A methionine sits midway along a strand of the target, a DUF302 domain-containing protein from Caldilineaceae. That strand, a neighbouring helix and the loop between them form the site for a 94-residue minibinder. Every structure here is computed, and every effect on binding comes from calculation rather than experiment.

Target sequence: MDVASFIEETLLGLAGIPQIVDSMVNVEGPVADGFGFVDDALYLRFYFNERTGTTAFALIQSDERVWGIDCDNRRGWHLHPVDAAQRHEPSDPKTIGEIMGLIAAALEAIVSSAS

Starting binder: NIIEKVLKVLLKLGLLTKDQFEKLKKEFEDADSLTINITKKIIKADEEGKKELKKIEEEAKKNPGMTAVVLADNDDDDDKFYLFFVTITPTRKN

The predicted pose of the binder on its target:
Amino acid sequence: MDVASFIEETLLGLAGIPQIVDSMVNVEGPVADGFGFVDDALYLRFYFNERTGTTAFALIQSDERVWGIDCDNRRGWHLHPVDAAQRHEPSDPKTIGEIMGLIAAALEAIVSSAS
Amino acid sequence: NIIEKVLKVLLKLGLLTKDQFEKLKKEFEDADSLTINITKKIIKADEEGKKELKKIEEEAKKNPGMTAVVLADNDDDDDKFYLFFVTITPTRKN
């Protein structure tokens, strides 16, 4: 997967998540990184490097990671569940579309709990 | 040529018009990076919403790096528009 494909799939996914109202993507060389904002205290952060295959998505609430999924060449895919974000649970490989589904589910859980 | 590839993706997604794509392709031919900012806004599909949309489109013309794009949600609900503000900023290295 290259940076352009990562951006296409990520922007399509973010557009389909109603809680995400602002997005920013920086592109420089082999790297795309950015944010998807829900509100002042809750946002998605993402990173992709096409040279290494490094991929990361994290939900940050009040300056703490409350969910994440990432992949690198040494560890492969692993998950930080919403109820135990400090843990590294091994995960099957995920497409960006599958990751967007996981983000949407995590956001539903977080937003429902905050009320 | 990552910049042109990214601009093509934005065109494919409907976040740029053809005229905007050609203009940005020319303006960004020397850029080393870019930043894309997207803001999503829901606007009622009534007369007040049409006035607001028109004002937003006129304001966007004043900012050459800003695009206002309307993507209607037509899934059996025709009373709302989803408006996407897209700003694309180049960065050059000295």
């Amino acid at each position: 997967m290259d940076v352009a494909s990562f951006i296409e799939e990520t922007l399509l996914g973010l557009a389909g998540i109603p809680q995400i109202v602002d997005s920013m993507v920086n592109v420089e060389g082999p790297v795309a990184d950015g944010f998807g904002f829900v509100d002042d205290a809750l946002y998605l952060r993402f990173y992709f490097n096409e040279r290494t295959g490094t991929t990361a998505f994290a939900l940050i609430q009040s300056d703490e990671r409350v969910w994440g999924i990432d992949c690198d060449n040494r560890r492969g895919w692993h998950l930080h569940p919403v109820d135990a974000a400090q843990r590294h649970e091994p995960s099957d490989p995920k497409t960006i579309g599958e990751i967007m589904g996981l983000i949407a589910a995590a956001l539903e859980a977080i937003v429902s709990s905050a009320s | 040529n990552i910049i042109e590839k990214v601009l093509k993706v934005l065109l494919k997604l409907g976040l740029l018009t053809k005229d905007q794509f050609e203009k940005l392709k020319k303006e960004f031919e020397d850029a080393d990076s870019l930043t894309i900012n997207i803001t999503k806004k829901i606007i009622k599909a009534d007369e007040e919403g049409k006035k607001e949309l028109k004002k937003i489109e006129e304001e966007a013309k004043k900012n050459p790096g800003m695009t206002a794009v309307v993507l209607a949600d037509n899934d059996d609900d025709d009373d709302k528009f989803y408006l996407f503000f897209v700003t694309i900023t180049p960065t050059r290295k000295n």

The binder's first strand pairs with the target's strand from Val21 to Val27, while its first helix lies against the target's Val3, Ala4, Ile7, Glu8, Leu11 and Leu12. Each mutant is made from, and compared with, the best binder so far, called the working design. Residues belong to the binder unless marked as the target's.

## Mutant 1

Problem: Give me a call on leucine 13 to alanine, isoleucine 36 to leucine and phenylalanine 84 to leucine: keep, cut, or indifferent?

Solution: Cut; predicted binding worsens. Leu13 rests on the target's Glu8, Leu11 and Leu12, but alanine reaches only Leu12. Leu84 loses the phenylalanine's contact with target Ala15, while Leu36 still holds target Val25. The smaller side chains probably bury less of the target's helix.

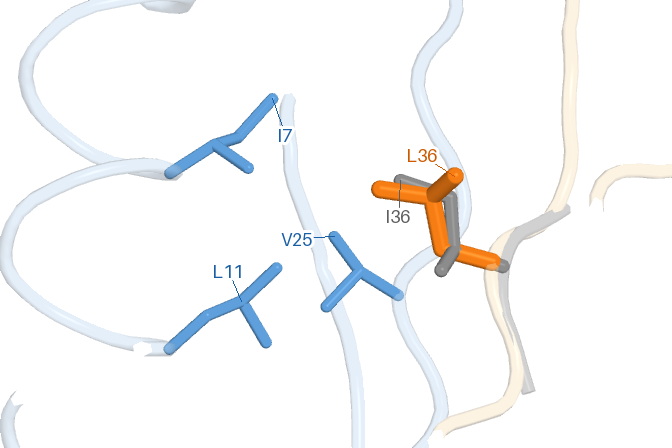
Isoleucine 36 to leucine near target Ile7, Leu11 and Val25, with the old side chain gray, the new one orange and target residues blue. Throughout, dashed lines are the polar contacts of just the one model drawn; only those that persist from model to model count as bonds in the text.

## Mutant 2

Problem: Are leucine 10 to tryptophan and isoleucine 36 to leucine likely to strengthen binding?

Solution: No, they are predicted to weaken it greatly. No reliable complex emerges. Leu10, in the first helix, only grazes target Leu11, and tryptophan may be too bulky there. Leu36 allows a complex in the previous mutant, so suspicion falls on Trp10.

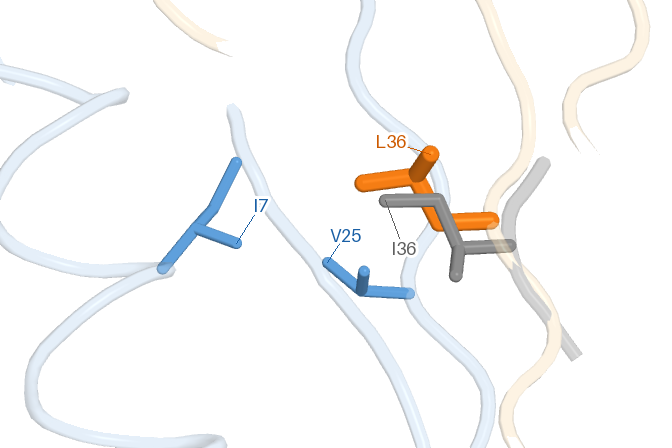
Isoleucine 36 to leucine beside target Ile7 and Val25.

## Mutant 3

Problem: In which direction do valine 9 to glutamine and phenylalanine 84 to valine push binding?

Solution: Downward, in the prediction. Gln9 still lies on target Ala4 and Glu8, though it is more polar than valine. Val84, in the third strand, no longer reaches target Ala15, and Leu13 slips off target Leu11. Thinner nonpolar packing may be the cost.

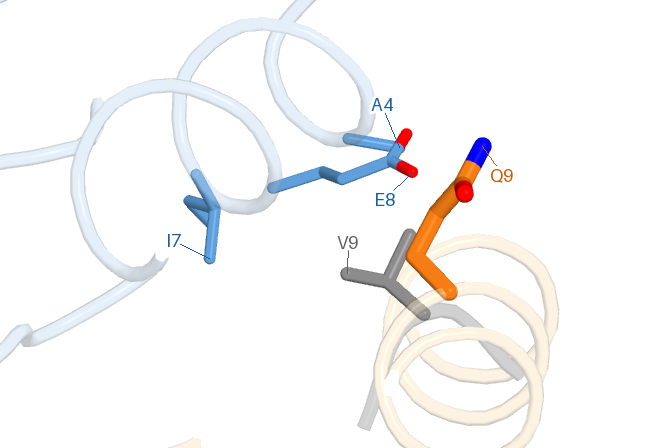
Valine 9 to glutamine beside target Ala4, Ile7 and Glu8.

## Mutant 4

Problem: Is binding worse or better with lysine 5 to arginine and isoleucine 38 to histidine?

Solution: Worse, as modelled. Arg5 gains a salt bridge to target Asp2. His38 keeps the backbone hydrogen bond to target Ser23 but loses isoleucine's packing on target Leu11. A polar ring seems a poor neighbour for that leucine, and the new bridge does not compensate.

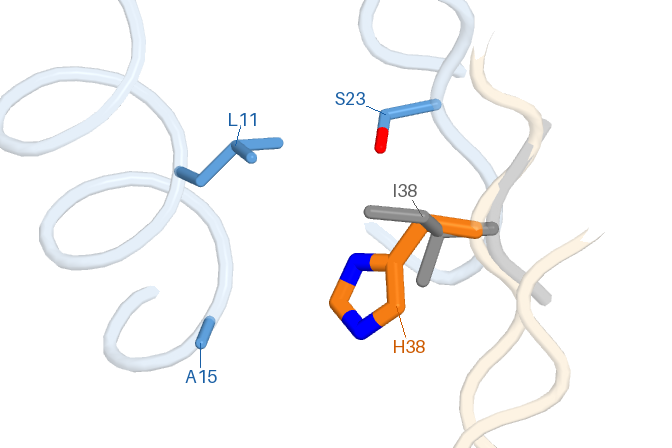
Isoleucine 38 to histidine near target Leu11, Ala15 and Ser23.

## Mutant 5

Problem: Keep, cut, or indifferent: valine 9 to leucine, leucine 34 to arginine and isoleucine 36 to phenylalanine?

Solution: Cut; predicted binding worsens sharply. The mutant has no dependable placement on the target. Leu34 and Ile36 normally pack on target Val27 and Val25, so a charge and a large ring there could disrupt the strand pairing. Leu9 may contribute too.

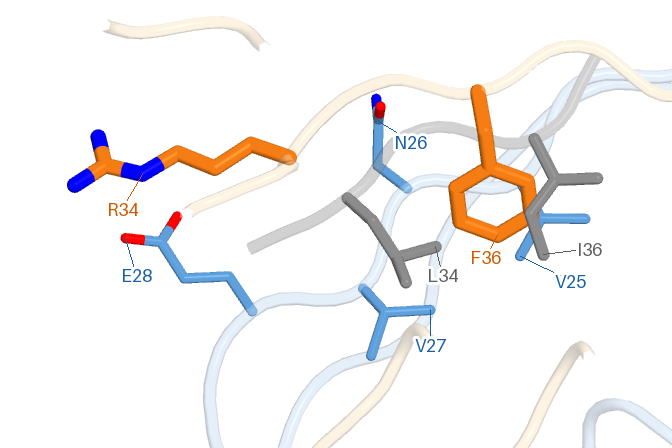
Leucine 34 to arginine and isoleucine 36 to phenylalanine, laid onto the earlier pose beside target Val25 to Glu28.

## Mutant 6

Problem: Are serine 33 to glycine and leucine 34 to isoleucine likely to strengthen binding?

Solution: Yes, the prediction improves, and this becomes the working design. Gly33 gives up serine's packing on target Glu28. Ile34 retains both the backbone hydrogen bond and the packing with target Val27. The contacts show no gain, but β-branched residues favor strands, so isoleucine may steady the pairing.

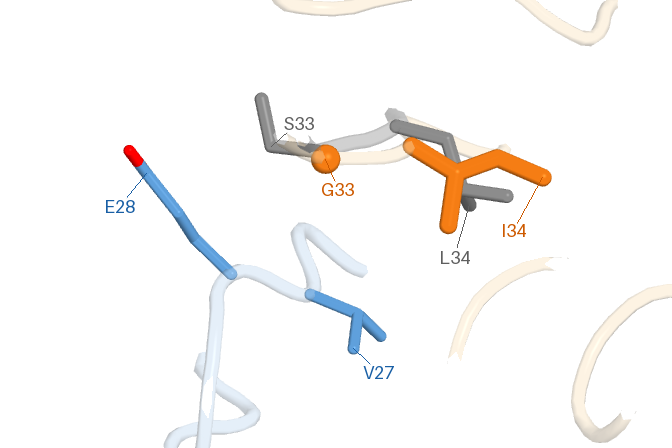
Leucine 34 to isoleucine and serine 33 to glycine beside target Val27 and Glu28.

## Mutant 7

Problem: Which way do leucine 13 to proline and lysine 93 to isoleucine push binding?

Solution: Computed binding goes downward. Proline, which tends to disrupt helices, loses Leu13's hold on target Glu8, Leu11 and Leu12. Ile93, in the binder's tail, touches target Glu28 but cannot form lysine's salt bridge. Either loss could matter.

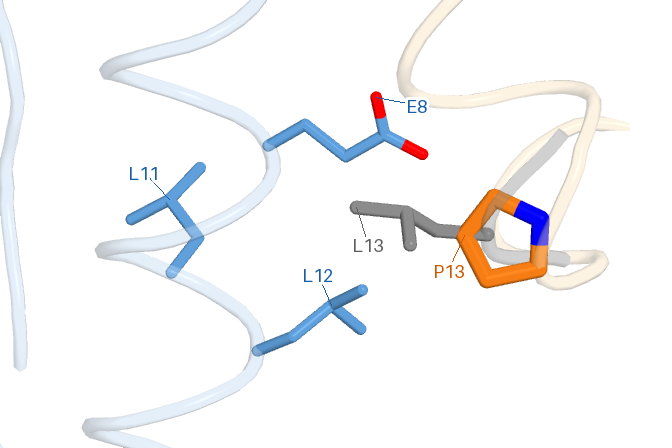
Leucine 13 to proline near target Glu8, Leu11 and Leu12.

## Mutant 8

Problem: Is binding worse or better with lysine 5 to tyrosine, aspartate 32 to proline and isoleucine 36 to leucine?

Solution: It is predicted to be worse. Tyr5 and Pro32 only brush the target, like their predecessors. Leu36 packs on target Val25, but Asn37 leaves target Met24 and Ile38 leaves target Leu11. The strand may sit less well, though no single mutation can be blamed.

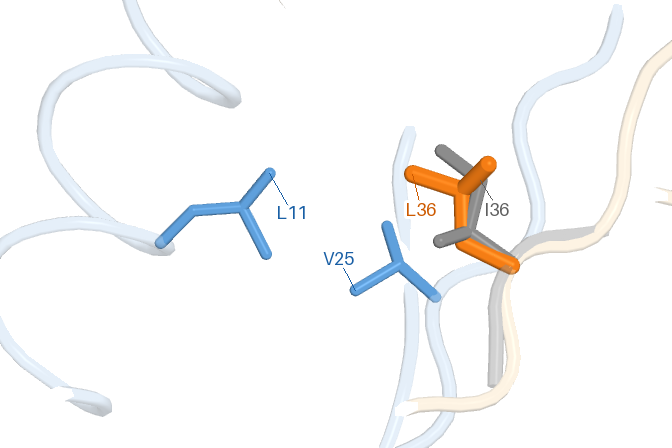
Isoleucine 36 to leucine beside target Leu11 and Val25.

## Mutant 9

Problem: What is your call on leucine 10 to lysine and leucine 13 to glutamine: keep, cut, or indifferent?

Solution: Cut; modelled binding is far worse. Neither polar replacement holds on to the target. Further along the helix, Ile2, Val6 and Val9 lose target Val3, Val27 and Ala4, respectively. The leucines near target Leu11 appear to help seat the whole helix.

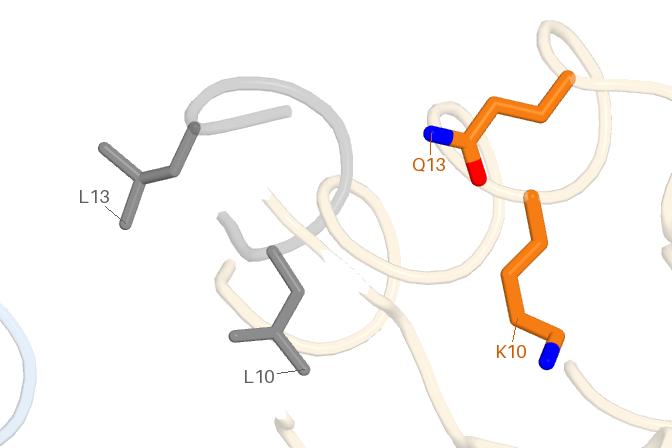
Leucine 13 to glutamine and leucine 10 to lysine, with the old binder laid onto the new pose and no target residue near enough to draw.

## Mutant 10

Problem: Are asparagine 37 to arginine, lysine 40 to arginine and threonine 91 to isoleucine likely to strengthen binding?

Solution: Yes, according to the prediction, and all three enter the working design. Arg37 trades packing on target Met24 for a salt bridge with target Asp22. Lys40 hydrogen-bonds to the backbone of target Ala15, Ile17 and Ile20; Arg40 instead bonds to target Leu14 and Ala15 and packs on Ala15 and Val21. Ile91 merely skims the target's strand. Both arginines plausibly help, since their long side chains bring positive charge to acidic or carbonyl oxygens.

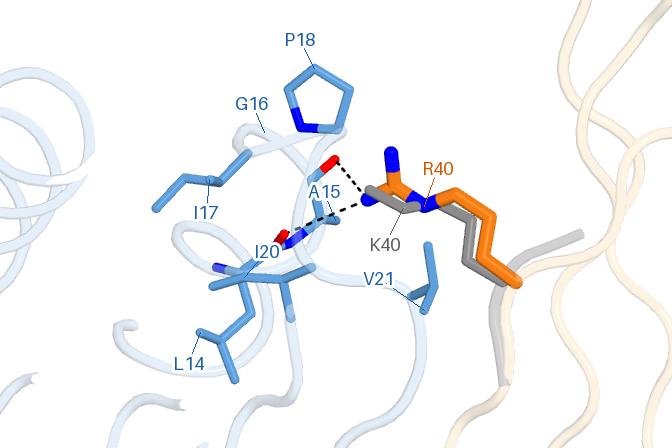
Lysine 40 to arginine beside the target's stretch from Leu14 to Val21.

## Mutant 11

Problem: In which direction do aspartate 32 to methionine, arginine 37 to glutamate and isoleucine 91 to glutamate push binding?

Solution: Downward, by calculation. Glu37 packs on target Met24 but loses the bridge to target Asp22, which it should now repel. Glu91 hydrogen-bonds to target Asn26, yet Lys93 loses its bridge to target Glu28. Met32 stays peripheral. Added negative charge probably suits this acidic strand poorly.

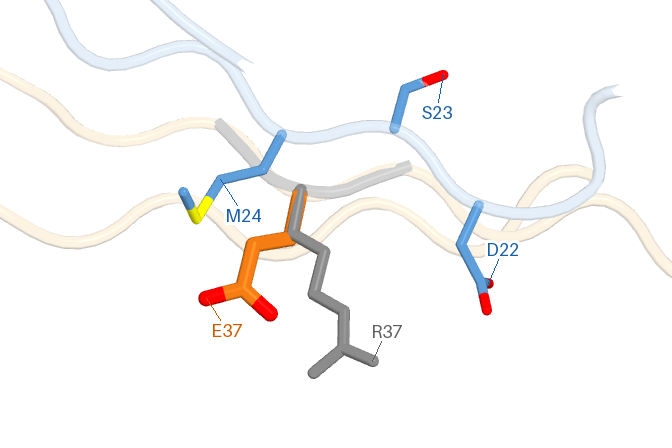
Arginine 37 to glutamate beside target Asp22, Ser23 and Met24.

## Mutant 12

Problem: Is binding worse or better with lysine 5 to glutamate and phenylalanine 85 to arginine?

Solution: Better, as predicted, so both mutations are carried forward. Glu5 only grazes target Ala4, and neither residue at position 85 has a lasting target contact. Thr39 picks up packing on target Asp22, but the contacts do not really explain the gain.

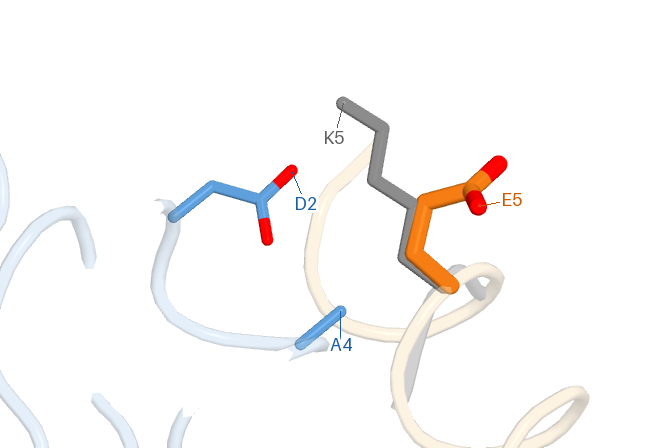
Lysine 5 to glutamate near target Asp2 and Ala4.

## Mutant 13

Problem: Give me a call on isoleucine 2 to methionine and arginine 37 to isoleucine: keep, cut, or indifferent?

Solution: Cut; computed binding worsens. Met2 packs on target Val3 as isoleucine does. Ile37 loses the salt bridge to target Asp22 and hardly reaches target Ser23 and Met24. The missing charge pair is the likelier cause, although Arg40 also shifts its contacts.

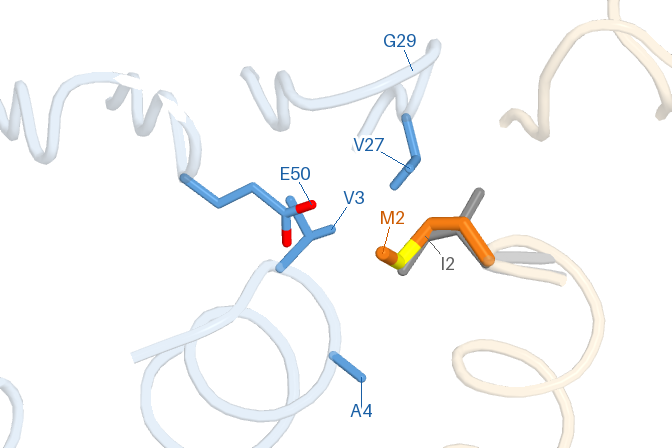
Isoleucine 2 to methionine near target Val3, Ala4, Val27, Gly29 and Glu50.

## Mutant 14

Problem: Are leucine 15 to lysine and isoleucine 34 to serine likely to strengthen binding?

Solution: No, the prediction is far weaker. Ser34 loses both the packing and the backbone hydrogen bond with target Val27, suggesting that this end of the pairing needs a nonpolar side chain. Lys15, in a loop, also gives up a faint contact with target Leu11.

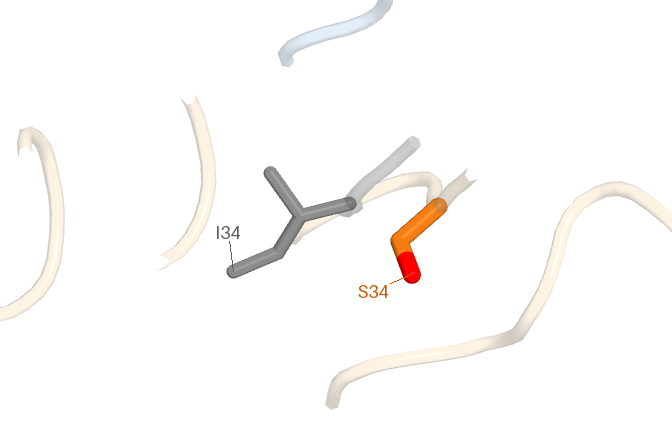
Isoleucine 34 to serine, with the old binder laid onto the new pose and no target residue near enough to draw.

## Mutant 15

Problem: Which way do aspartate 32 to arginine, isoleucine 34 to valine and arginine 40 to methionine push binding?

Solution: Nowhere; predicted binding stays about level, and the working design stands. Val34 preserves isoleucine's contacts with target Val27. Arg32 forms a salt bridge with target Glu28 as Lys93 loses its own. Met40 still pairs with and packs on target Val21, but drops the hydrogen bonds to target Leu14 and Ala15. Gains and losses may cancel.

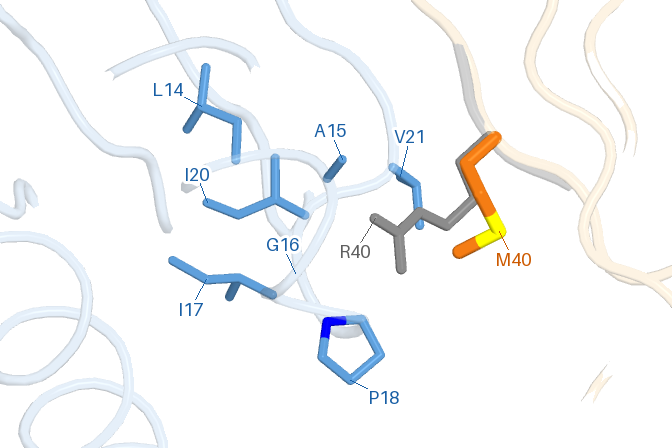
Arginine 40 to methionine beside the target's stretch from Leu14 to Val21.

## Mutant 16

Problem: Is binding worse or better with valine 6 to methionine and isoleucine 34 to tyrosine?

Solution: Much worse, in the model. Val6 and Ile34 both pack on target Val27. Tyr34 stays there, but Met6 loses contact, Val9 leaves target Ala4, and Leu13 leaves target Glu8 and Leu11. The larger side chains may crowd each other and lever the helix away.

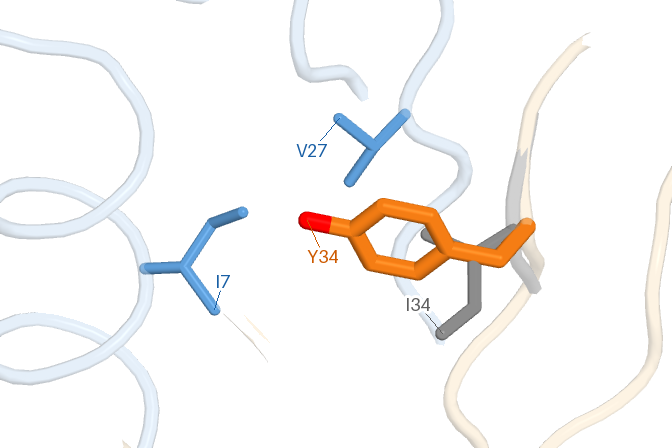
Isoleucine 34 to tyrosine beside target Ile7 and Val27.

## Mutant 17

Problem: Keep, cut, or indifferent: threonine 17 to serine, glutamate 52 to tyrosine and alanine 72 to valine?

Solution: Keep; predicted binding improves, giving a new working design. Positions 17 and 72 lie in loops and 52 in the third helix, and none steadily touches the target before or after. Ile38 even loses target Leu11, and Arg40 its bond to target Leu14. The contacts leave this gain unexplained.

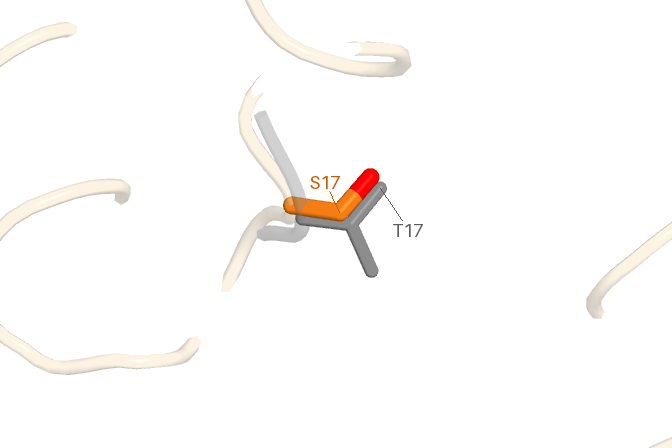
Threonine 17 to serine, with no target residue near enough to draw.

## Mutant 18

Problem: Are isoleucine 2 to alanine, valine 9 to tyrosine and arginine 40 to lysine likely to strengthen binding?

Solution: No, they are expected to weaken it greatly. Ala2 scarcely reaches target Val3. Tyr9 stays on target Ala4 and Glu8, but Lys12 and Leu13 lose that glutamate and Val6 loses target Val27. Lys40 still hydrogen-bonds to the target's loop, so a poorly seated helix is the likelier problem.

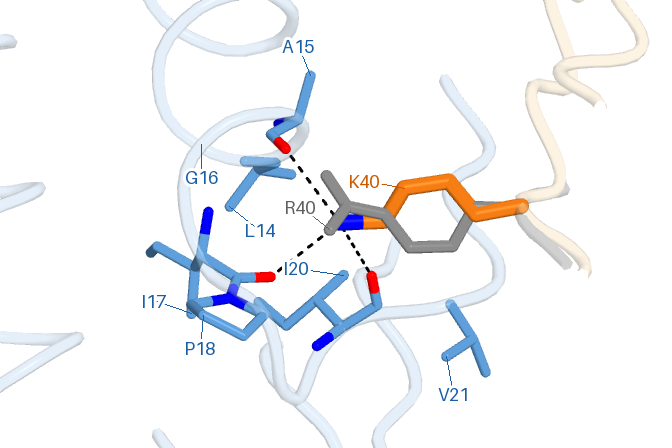
Arginine 40 to lysine beside the target's stretch from Leu14 to Val21.

## Mutant 19

Problem: In which direction do leucine 15 to tyrosine, arginine 37 to valine and isoleucine 91 to valine push binding?

Solution: Downward, as computed. Tyr15 brushes target Ala15 instead of Leu11, and Val91 packs on target Glu28 as isoleucine does. Val37 cannot bridge to target Asp22, the same loss seen with glutamate and isoleucine here, and again a plausible cause.

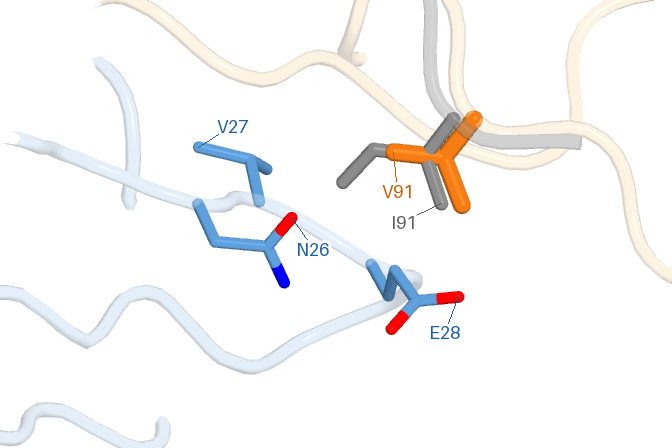
Isoleucine 91 to valine beside target Asn26, Val27 and Glu28.

## What the target wants

The best design overall is mutant 17, which also carries the mutations of mutants 6, 10 and 12. Its modelled interface is confident, and its predicted binding is far better than the starting binder's.

Final binder: NIIEEVLKVLLKLGLLSKDQFEKLKKEFEDADGITIRITRKIIKADEEGKKYLKKIEEEAKKNPGMTAVVLVDNDDDDDKFYLFRVTITPIRKN

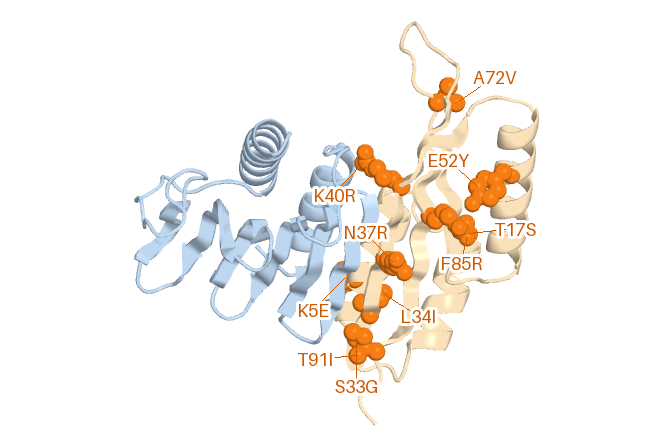
The final complex, with the target pale blue, the binder pale orange and side chains that differ from the start as orange spheres.

The predictions favor a binder strand whose positions 34, 36, 38 and 40 make backbone hydrogen bonds with target Val27, Val25, Ser23 and Val21. Position 34 suits a compact nonpolar residue such as isoleucine or valine, and isoleucine remains the choice at 36 and 38. Beside the strand, they favor a closely fitted nonpolar helix face: Ile2, Val6, Val9, Leu10 and Leu13.

They also favor positive side chains facing the target's acids, with Arg37 at Asp22, Lys12 at Glu8 and Lys93 at Glu28. Arg40 suits the target's loop backbone, though a mutant with methionine there holds level.

The predictions count against bulky replacements at 6, 9, 10 and 34, polar ones at 10, 13, 34 and 38, shrinking Leu13, and removing the positive charge at 37. Because every mutant combines mutations, each of these preferences is an inference from changes made together.